A helical minibinder against a bacterial SRPBCC domain protein

The starting design is a 94-residue minibinder that lays its first and third helices against a bacterial SRPBCC domain-containing protein. Every structure and binding outcome here is computed; none is measured.

Target sequence: MPAKDFSTVIEIAAPAQRVWDVLTDFASYPQWNPMIRRASGELRVGARLKVRYQPRGSRGYTFRPKLLAVEPGRELRWLGWPRFPGIFDFEHYWIMEDKPDGRVALRHGTIISGLLAAKVAEAMERASKKPFEEMNRAHKQRAEGKLP

Starting binder sequence: MDVDEFFDQFSDGIREKMAKIEKGGLKAELIKEAISYLKKVDKAIEKAMKEVKAVLEADPNDAKADEALHMLKMGRKILQGIIKTFEEMVKALQ

This is the structural model for those sequences.
């Protein structure tokens, strides 16, 4: 099945563990995350989370992605599908790379795959850019701010 | 009604049909098998929607039933678009 990778990158002036802690503190999402309003479940490879995707101005939807990678301070990755797997699946990821200056480069992206991936890839990329960038900025702001 | 569990009951069957197509290639007969299965899912969604509508008729202020109906409608719209796309693929292959 063809696949396409769309990603964004943002630099965060905080340790990778702090960037990870913000990302995985699901209880705080309603306070800061403009794209994912709620998330819950066990942070373990193979587990299925419950996630509410609802960027501003959208009614949104709830889905249950399966975790593919849970590597503290390095990578969170999951596979989701809008009800019908194998047709267009979304492999969503956050990758944290330490920089020599103590900053972190956060890559936030998605890979679309499945039988109909090619037909929807351009539209999905267009729909993803703004919400991904908004979440990246909010994630950066919270990770760089004072701890509660 | 737990709409996530409702849709999940079909996930294995859909993956099986997609795996057959991936292994066997884009053949009209394999895509037709997938269409047949997806049409059964569509009928199941229609039945579930009738059940939820009956709940809403008895209690129009039931917020959970209202949200369930919305989620079923959205899933059905996506499914029908997939079926239409697969039917176009079959036509192109014949």
């Amino acid at each position: 099945m063809p696949a396409k990778d769309f990603s964004t990158v943002i630099e965060i002036a905080a340790p990778a563990q702090r960037v990870w802690d913000v990302l995985t503190d699901f209880a705080s999402y309603p306070q800061w995350n403009p794209m994912i309003r709620r998330a819950s479940g066990e942070l373990r490879v193979g587990a299925r989370l419950k996630v509410r995707y609802q960027p501003r101005g959208s009614r949104g939807y709830t889905f249950r992605p399966k975790l593919l990678a849970v590597e503290p301070g390095r990578e969170l990755r999951w596979l989701g599908w809008p009800r019908f797997p194998g047709i267009f699946d979304f492999e969503h990821y956050w990758i944290m790379e330490d920089k020599p200056d103590g900053r972190v480069a956060l890559r936030h992206g998605t890979i679309i795959s499945g039988l109909l991936a090619a037909k929807v890839a351009e539209a999905m990329e267009r729909a993803s850019k703004k919400p991904f960038e908004e979440m990246n900025r909010a994630h950066k702001q919270r990770a760089e701010g004072k701890l509660p | 009604m737990d709409v996530d569990e409702f849709f999940d009951q079909f996930s294995d069957g859909i993956r099986e049909k997609m795996a057959k197509i991936e292994k066997g290639g884009l053949k009209a007969e394999l895509i037709k098998e997938a269409i047949s299965y997806l049409k059964k899912v569509d009928k199941a969604i229609e039945k579930a929607m009738k059940e939820v509508k009956a709940v809403l008729e008895a209690d129009p202020n039931d917020a959970k039933a209202d949200e369930a109906l919305h989620m079923l409608k959205m899933g059905r719209k996506i499914l029908q678009g997939i079926i239409k796309t697969f039917e176009e693929m079959v036509k192109a292959l014949q």

The two helices flank the target loop running from Trp81 to Phe88. Binder Phe7, Ile14, Ile78, Leu79 and Ile82 surround target Phe84, while binder Ile21 and Phe86 reach target Leu115. At the edge, binder Asp4, Asp8 and Arg15 pair with target Arg83, Arg48 and Asp89, respectively. Each design below is compared with the working design, the best up to that point.

We begin with G75N in helix 3, where the glycine only grazes target Phe84. Once it is made, the predicted interaction is greatly strengthened, and this becomes the working design. Asn75 rests against target Arg83, probably filling space that glycine left empty. Helix 1 gains too, with binder Asp4 and Ser11 hydrogen-bonding to target Thr62 and Trp81, respectively.

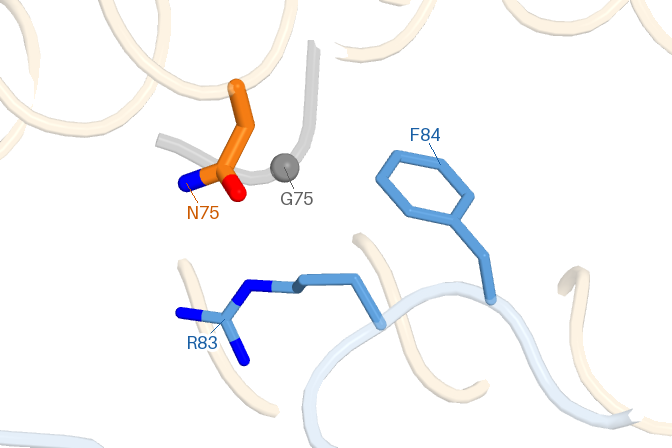
G75N near target Arg83 and Phe84, with the old side chain gray, the new one orange and target residues blue. Each close-up shows one of several predicted models, with close polar atoms joined by dashes; the discussion ignores those that don't recur across predictions.

E29S changes a helix 2 glutamate that has no lasting contact with the target. It would seem to leave predicted affinity about where it was, and is not kept. Serine makes no contact either, as one might expect away from the interface.

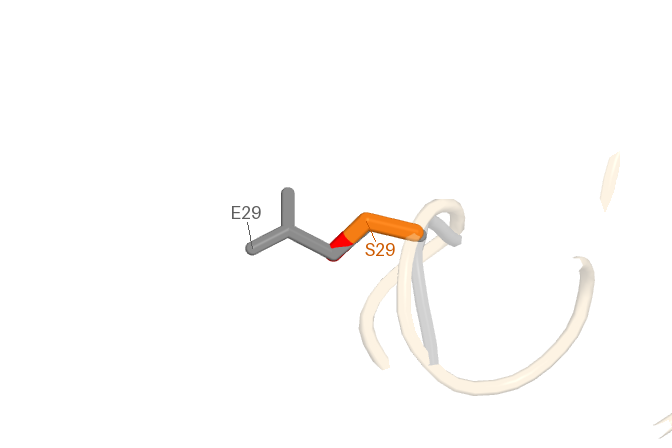
E29S, with no target residue close enough to draw.

I78M replaces a helix 3 isoleucine lying against target Phe84. With methionine there, the modelled complex is about as stable as before, so the isoleucine stays. Methionine meets the same ring, suggesting that either greasy side chain will serve.

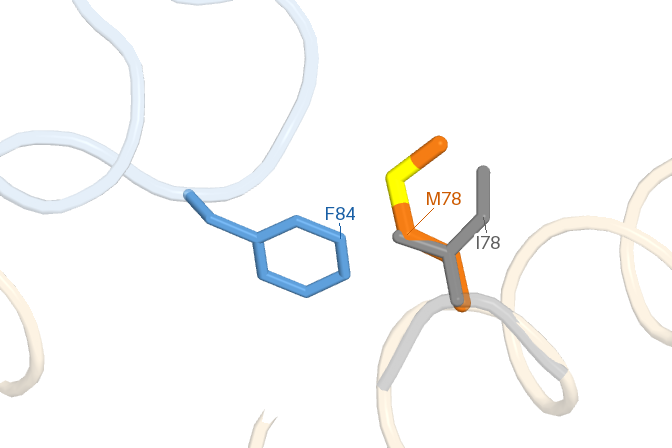
I78M beside target Phe84.

D4Y removes a helix 1 aspartate that pairs with target Arg52 and Arg83 and hydrogen-bonds to Thr62. Predicted binding goes down, and we keep the aspartate. Tyrosine leans on target Thr62 and Phe63 but loses those polar links; a ring is apparently a poor trade for negative charge among arginines.

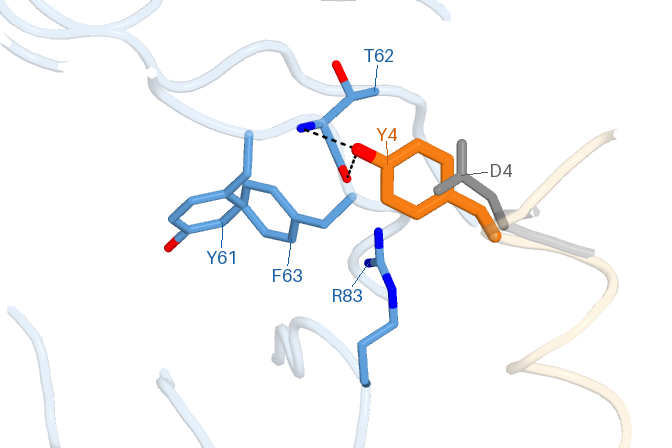
D4Y with target Tyr61, Thr62, Phe63 and Arg83, the old binder laid onto the new pose.

The next design combines I14R, L38F and F86W. Binder Ile14 sits on target Phe84, Pro85 and Ile87; binder Leu38 brushes target Ile87; binder Phe86 covers target Ile87, Leu115 and Leu116. The trio sharply weakens predicted affinity and is dropped. No reliable pose emerges, so I can only suspect that a charge and larger rings disrupt this hydrophobic patch.

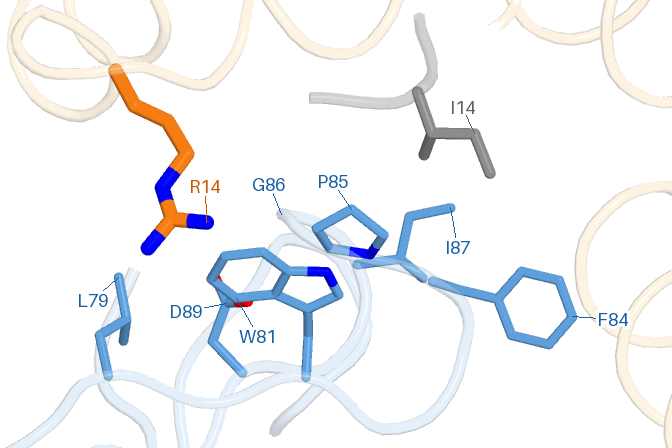
I14R laid onto the earlier design's pose, near target Phe84, Pro85 and Ile87.

R15M alters a helix 1 arginine that lies along target Trp81 and Pro85 and pairs with Asp89. With this substitution the modelled interaction is undermined, and it is set aside. Methionine preserves the packing but cannot make the salt bridge, which is the likely cost.

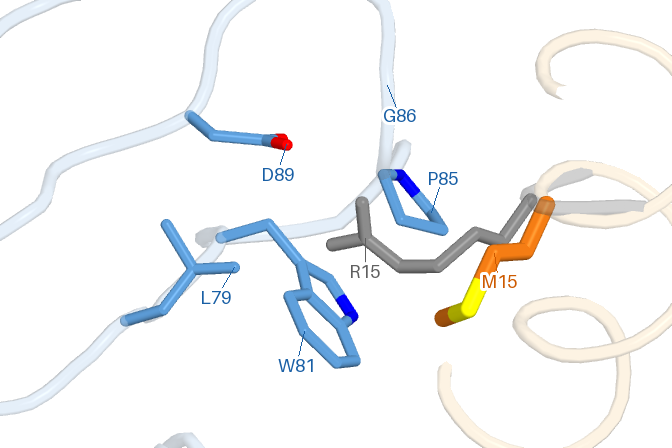
R15M near target Trp81, Pro85 and Asp89.

R15W changes the same arginine, together with E5S, at a glutamate skimming target Lys50, and E67V, at one paired with target Arg59. Predicted affinity comes out much lower, and none is kept. Binder Trp15 touches target Trp81, Pro85 and Gly86, while Ser5 and Val67 touch nothing consistently. The lost salt bridges may explain it, though I cannot divide the blame.

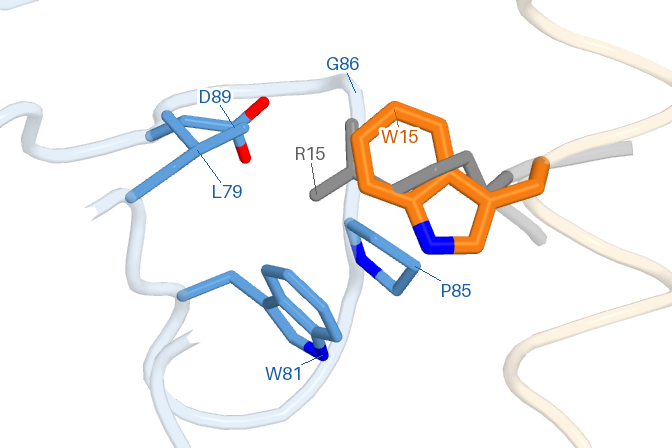
R15W near target Trp81, Pro85, Gly86 and Asp89.

Next come S11L and M71Q. Binder Ser11 hydrogen-bonds to target Trp81 and contacts Pro85, while binder Met71 lies loosely by target Arg59, Gly60 and Arg83. With both, the complex is predicted to be more stable, and they enter the working design. Leu11 gives up the hydrogen bond but rests on both rings, and Gln71 lightly meets target Arg52 and Gly60 through Thr62. Either could be responsible, since leucine suits the rings and glutamine the polar surroundings.

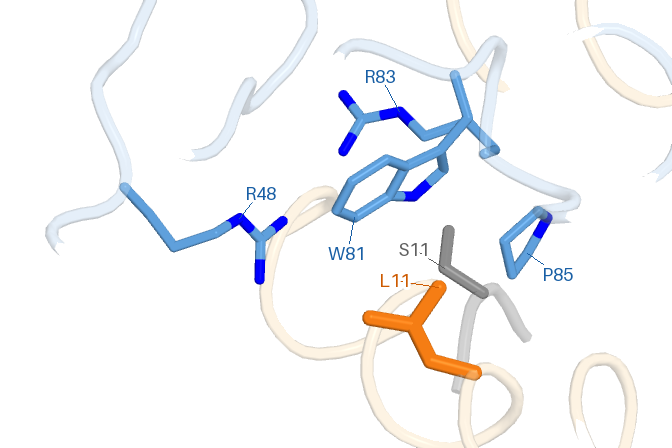
S11L near target Arg48, Trp81, Arg83 and Pro85.

I14R is now tried with L26H and Q71L. Binder Ile14 contacts target Phe84 and Pro85, the binder's loop residue Leu26 just reaches target Leu115, and Gln71 has the light contacts just described. Computed binding falls steeply, and the design is discarded. Again there is no dependable pose. Arginine in a hydrophobic site is the shared suspect, but it is never tested alone.

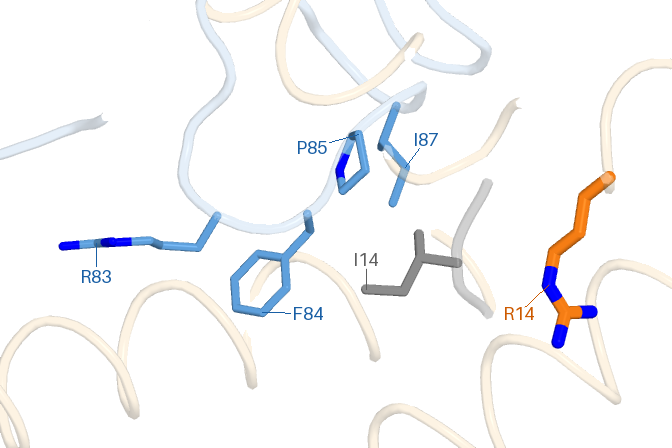
I14R laid onto the earlier design's pose, near target Arg83, Phe84, Pro85 and Ile87.

L26I, V41I and E67D are all conservative. Binder Leu26 and Val41 graze target Leu115 and Phe84, respectively, and binder Glu67 now pairs with target Arg52. Together they improve predicted affinity and are carried forward. Ile26 settles onto target Leu115, Ile41 stays marginal, and Asp67 keeps the salt bridge. Binder Gln71 also gains a hydrogen bond to the target's Gly60 backbone. Small improvements in fit seem likely, with no single substitution clearly responsible.

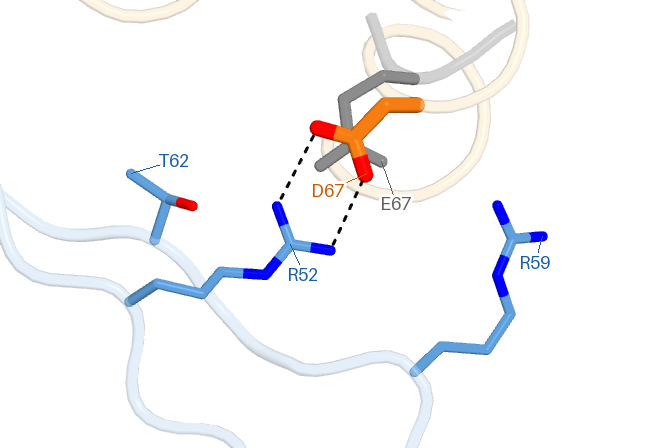
E67D near target Arg52, Arg59 and Thr62.

L11E and N75H follow. Binder Leu11 lies on target Trp81 and Pro85, while binder Asn75 now hydrogen-bonds to target Tyr61 and packs against it, Arg83 and Phe84. Once both are made, the predicted interaction is roughly preserved, and the working design stands. Glu11 retains the packing, pairs with target Arg48 and hydrogen-bonds to Trp81. His75 touches target Pro82, Arg83 and Phe84 but lets go of Tyr61. Gains and losses may cancel.

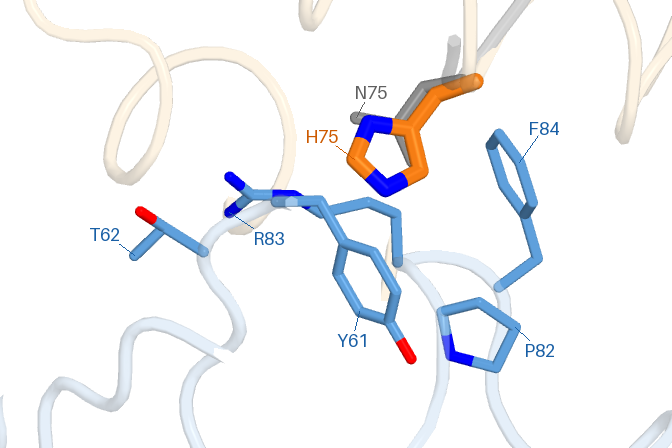
N75H near target Tyr61, Pro82, Arg83 and Phe84.

L79Q replaces a helix 3 leucine resting on target Phe84. It would seem to leave predicted affinity lower, so the leucine remains. Glutamine still reaches the ring, but an amide is presumably a poorer partner for it, and binder Phe7 loses its own contact there.

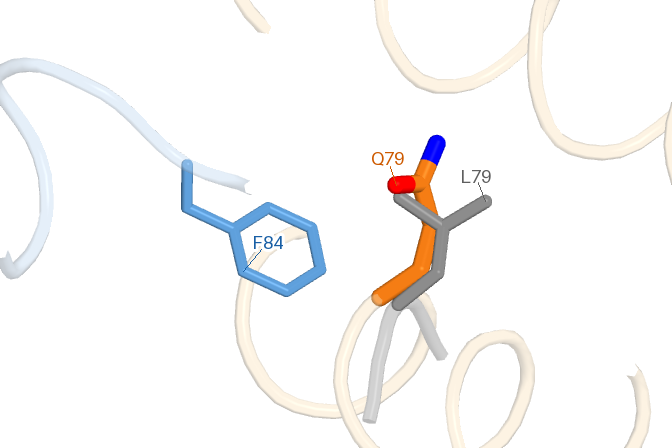
L79Q beside target Phe84.

Another design joins Y37N, N75E and K91E. Binder Tyr37 and Lys91 have no regular target contact, whereas Asn75 sits among target Tyr61, Arg83 and Phe84. The complex is predicted to be far less stable, and all three are rejected. With no trustworthy pose, the cause is open: a charge may be unwelcome between the aromatic rings, or losing Tyr37 may loosen the binder's fold.

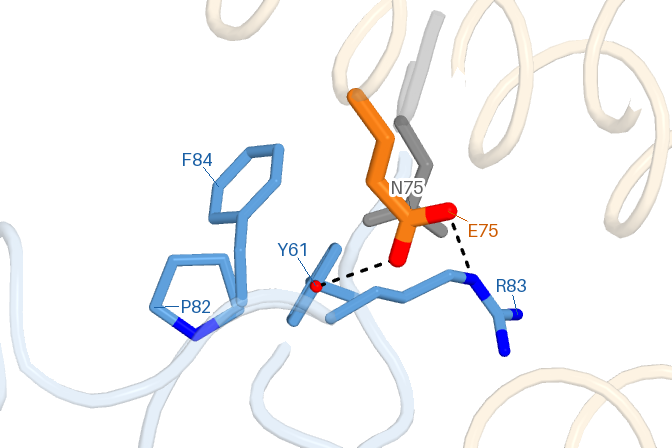
N75E near target Tyr61, Pro82, Arg83 and Phe84.

L11I comes with H70L. Binder Leu11 covers target Trp81 and Pro85, and binder His70 lies against target Arg59 and hydrogen-bonds to the Gly60 backbone. Predicted binding drops, and neither is adopted. Ile11 keeps the same partners, but Leu70 disengages, and binder Asp66, Asp67 and Gln71 lose their links to target Arg59, Arg52 and Gly60. That points toward the histidine without isolating it.

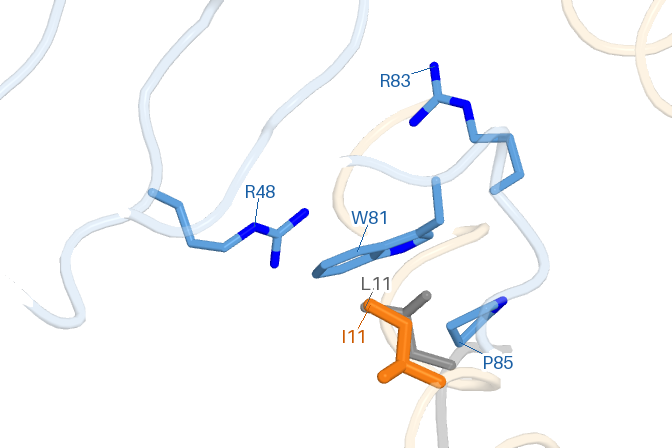
L11I near target Arg48, Trp81, Arg83 and Pro85.

L79E returns to the binder leucine on target Phe84. It weakens predicted affinity and is not retained. Glutamate still touches the ring, and binder Phe7 again loses hold of it. Since neutral glutamine also fares worse, polarity rather than charge alone is the likely trouble.

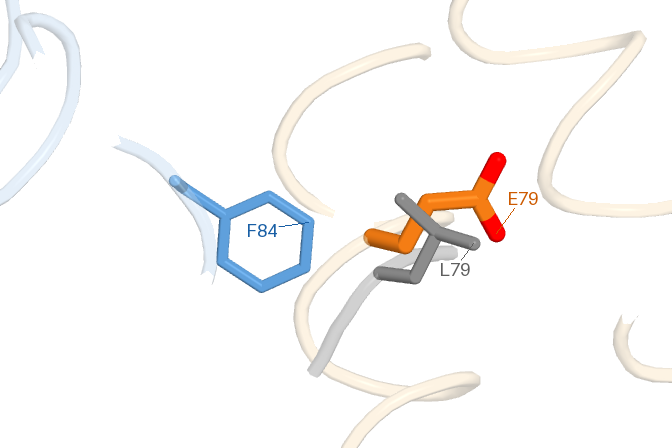
L79E beside target Phe84.

L11F and N75M replace the binder leucine on target Trp81 and Pro85 and the asparagine bonded to target Tyr61. With the pair in place, the modelled interaction is weaker, and the working design is unchanged. Phe11 contacts target Arg83 and Pro85, while Met75 meets target Trp81, Pro82 and Phe84. The Tyr61 hydrogen bond disappears, as do binder Asp4's salt bridges, so the added bulk may displace useful polar contacts.

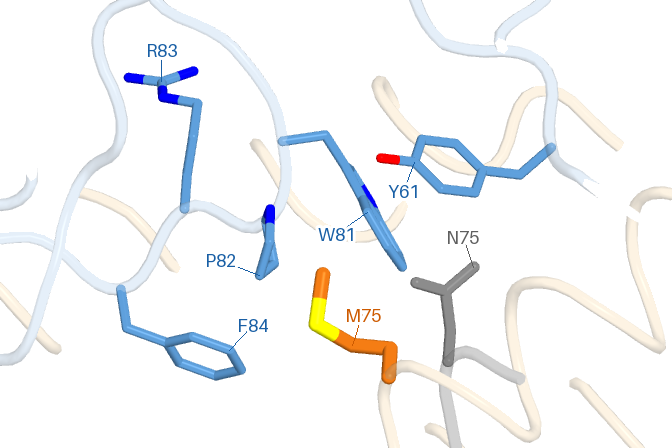
N75M near target Tyr61, Trp81, Pro82, Arg83 and Phe84.

I14F and L79F change two binder residues flanking target Phe84, with Ile14 also touching target Pro85. Predicted affinity is much lower, and both are dropped. Phe14 contacts target Phe84 and Ile87, and Phe79 contacts target Arg83 and Phe84. Binder Phe7 leaves the Phe84 ring, and binder Asp4 and Asp8 lose salt bridges to target Lys50 and Arg48. I read this as crowding that shifts helix 1.

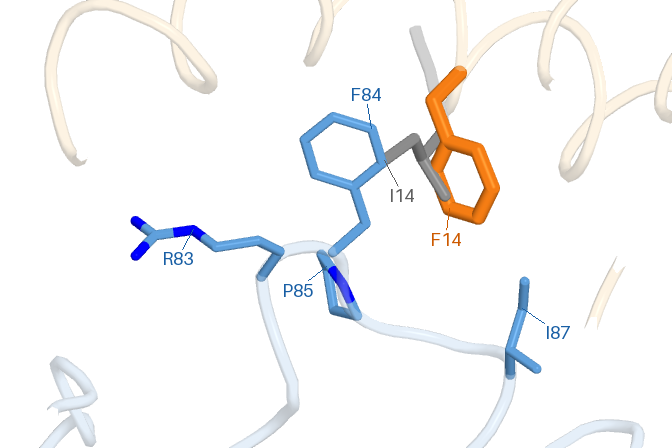
I14F near target Arg83, Phe84, Pro85 and Ile87.

The best design overall carries S11L, L26I, V41I, E67D, M71Q and G75N. It is predicted to bind far better than the start, with a confidently modelled interface.

Final binder sequence: MDVDEFFDQFLDGIREKMAKIEKGGIKAELIKEAISYLKKIDKAIEKAMKEVKAVLEADPNDAKADDALHQLKMNRKILQGIIKTFEEMVKALQ

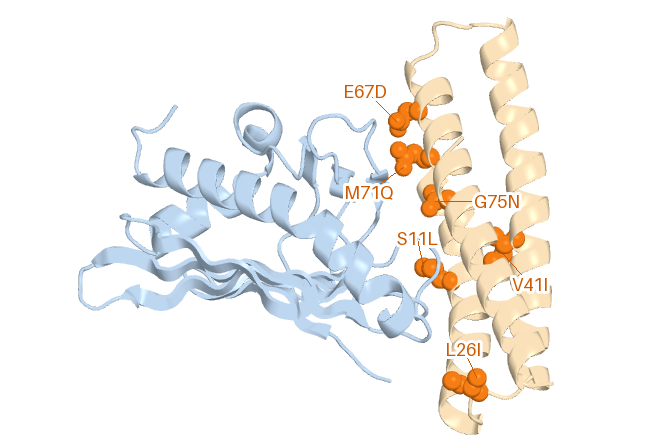
The final complex, target pale blue and binder pale orange, with side chains that differ from the start as orange spheres.

The predictions favor a close-fitting hydrophobic collar around target Phe84, made of binder Phe7, Ile14, Ile78, Leu79 and Ile82, with methionine tolerated at 78. Binder Leu11 covers target Trp81 and Pro85, although glutamate there looks workable alongside His75. Binder Met18, Ile21, Ile26 and Phe86 extend the nonpolar surface over target Ile87, Leu115 and Leu116. At binder position 75, asparagine in place of glycine gives the clearest single gain, and in the final model it hydrogen-bonds to target Tyr61.

Around that core, the models favor acids at binder positions 4, 8, 66 and 67 facing the target's basic rim, and hydrogen-bonding side chains at 70 and 71 for the target backbone near Gly60. Arginine is preferred at binder position 15, though its salt bridge is absent from the final model. The predictions argue against trading these polar residues for hydrophobic ones and against polar side chains at binder position 79. On the weaker evidence of combined substitutions, they also disfavor a charge at 14 and extra aromatic bulk around target Phe84.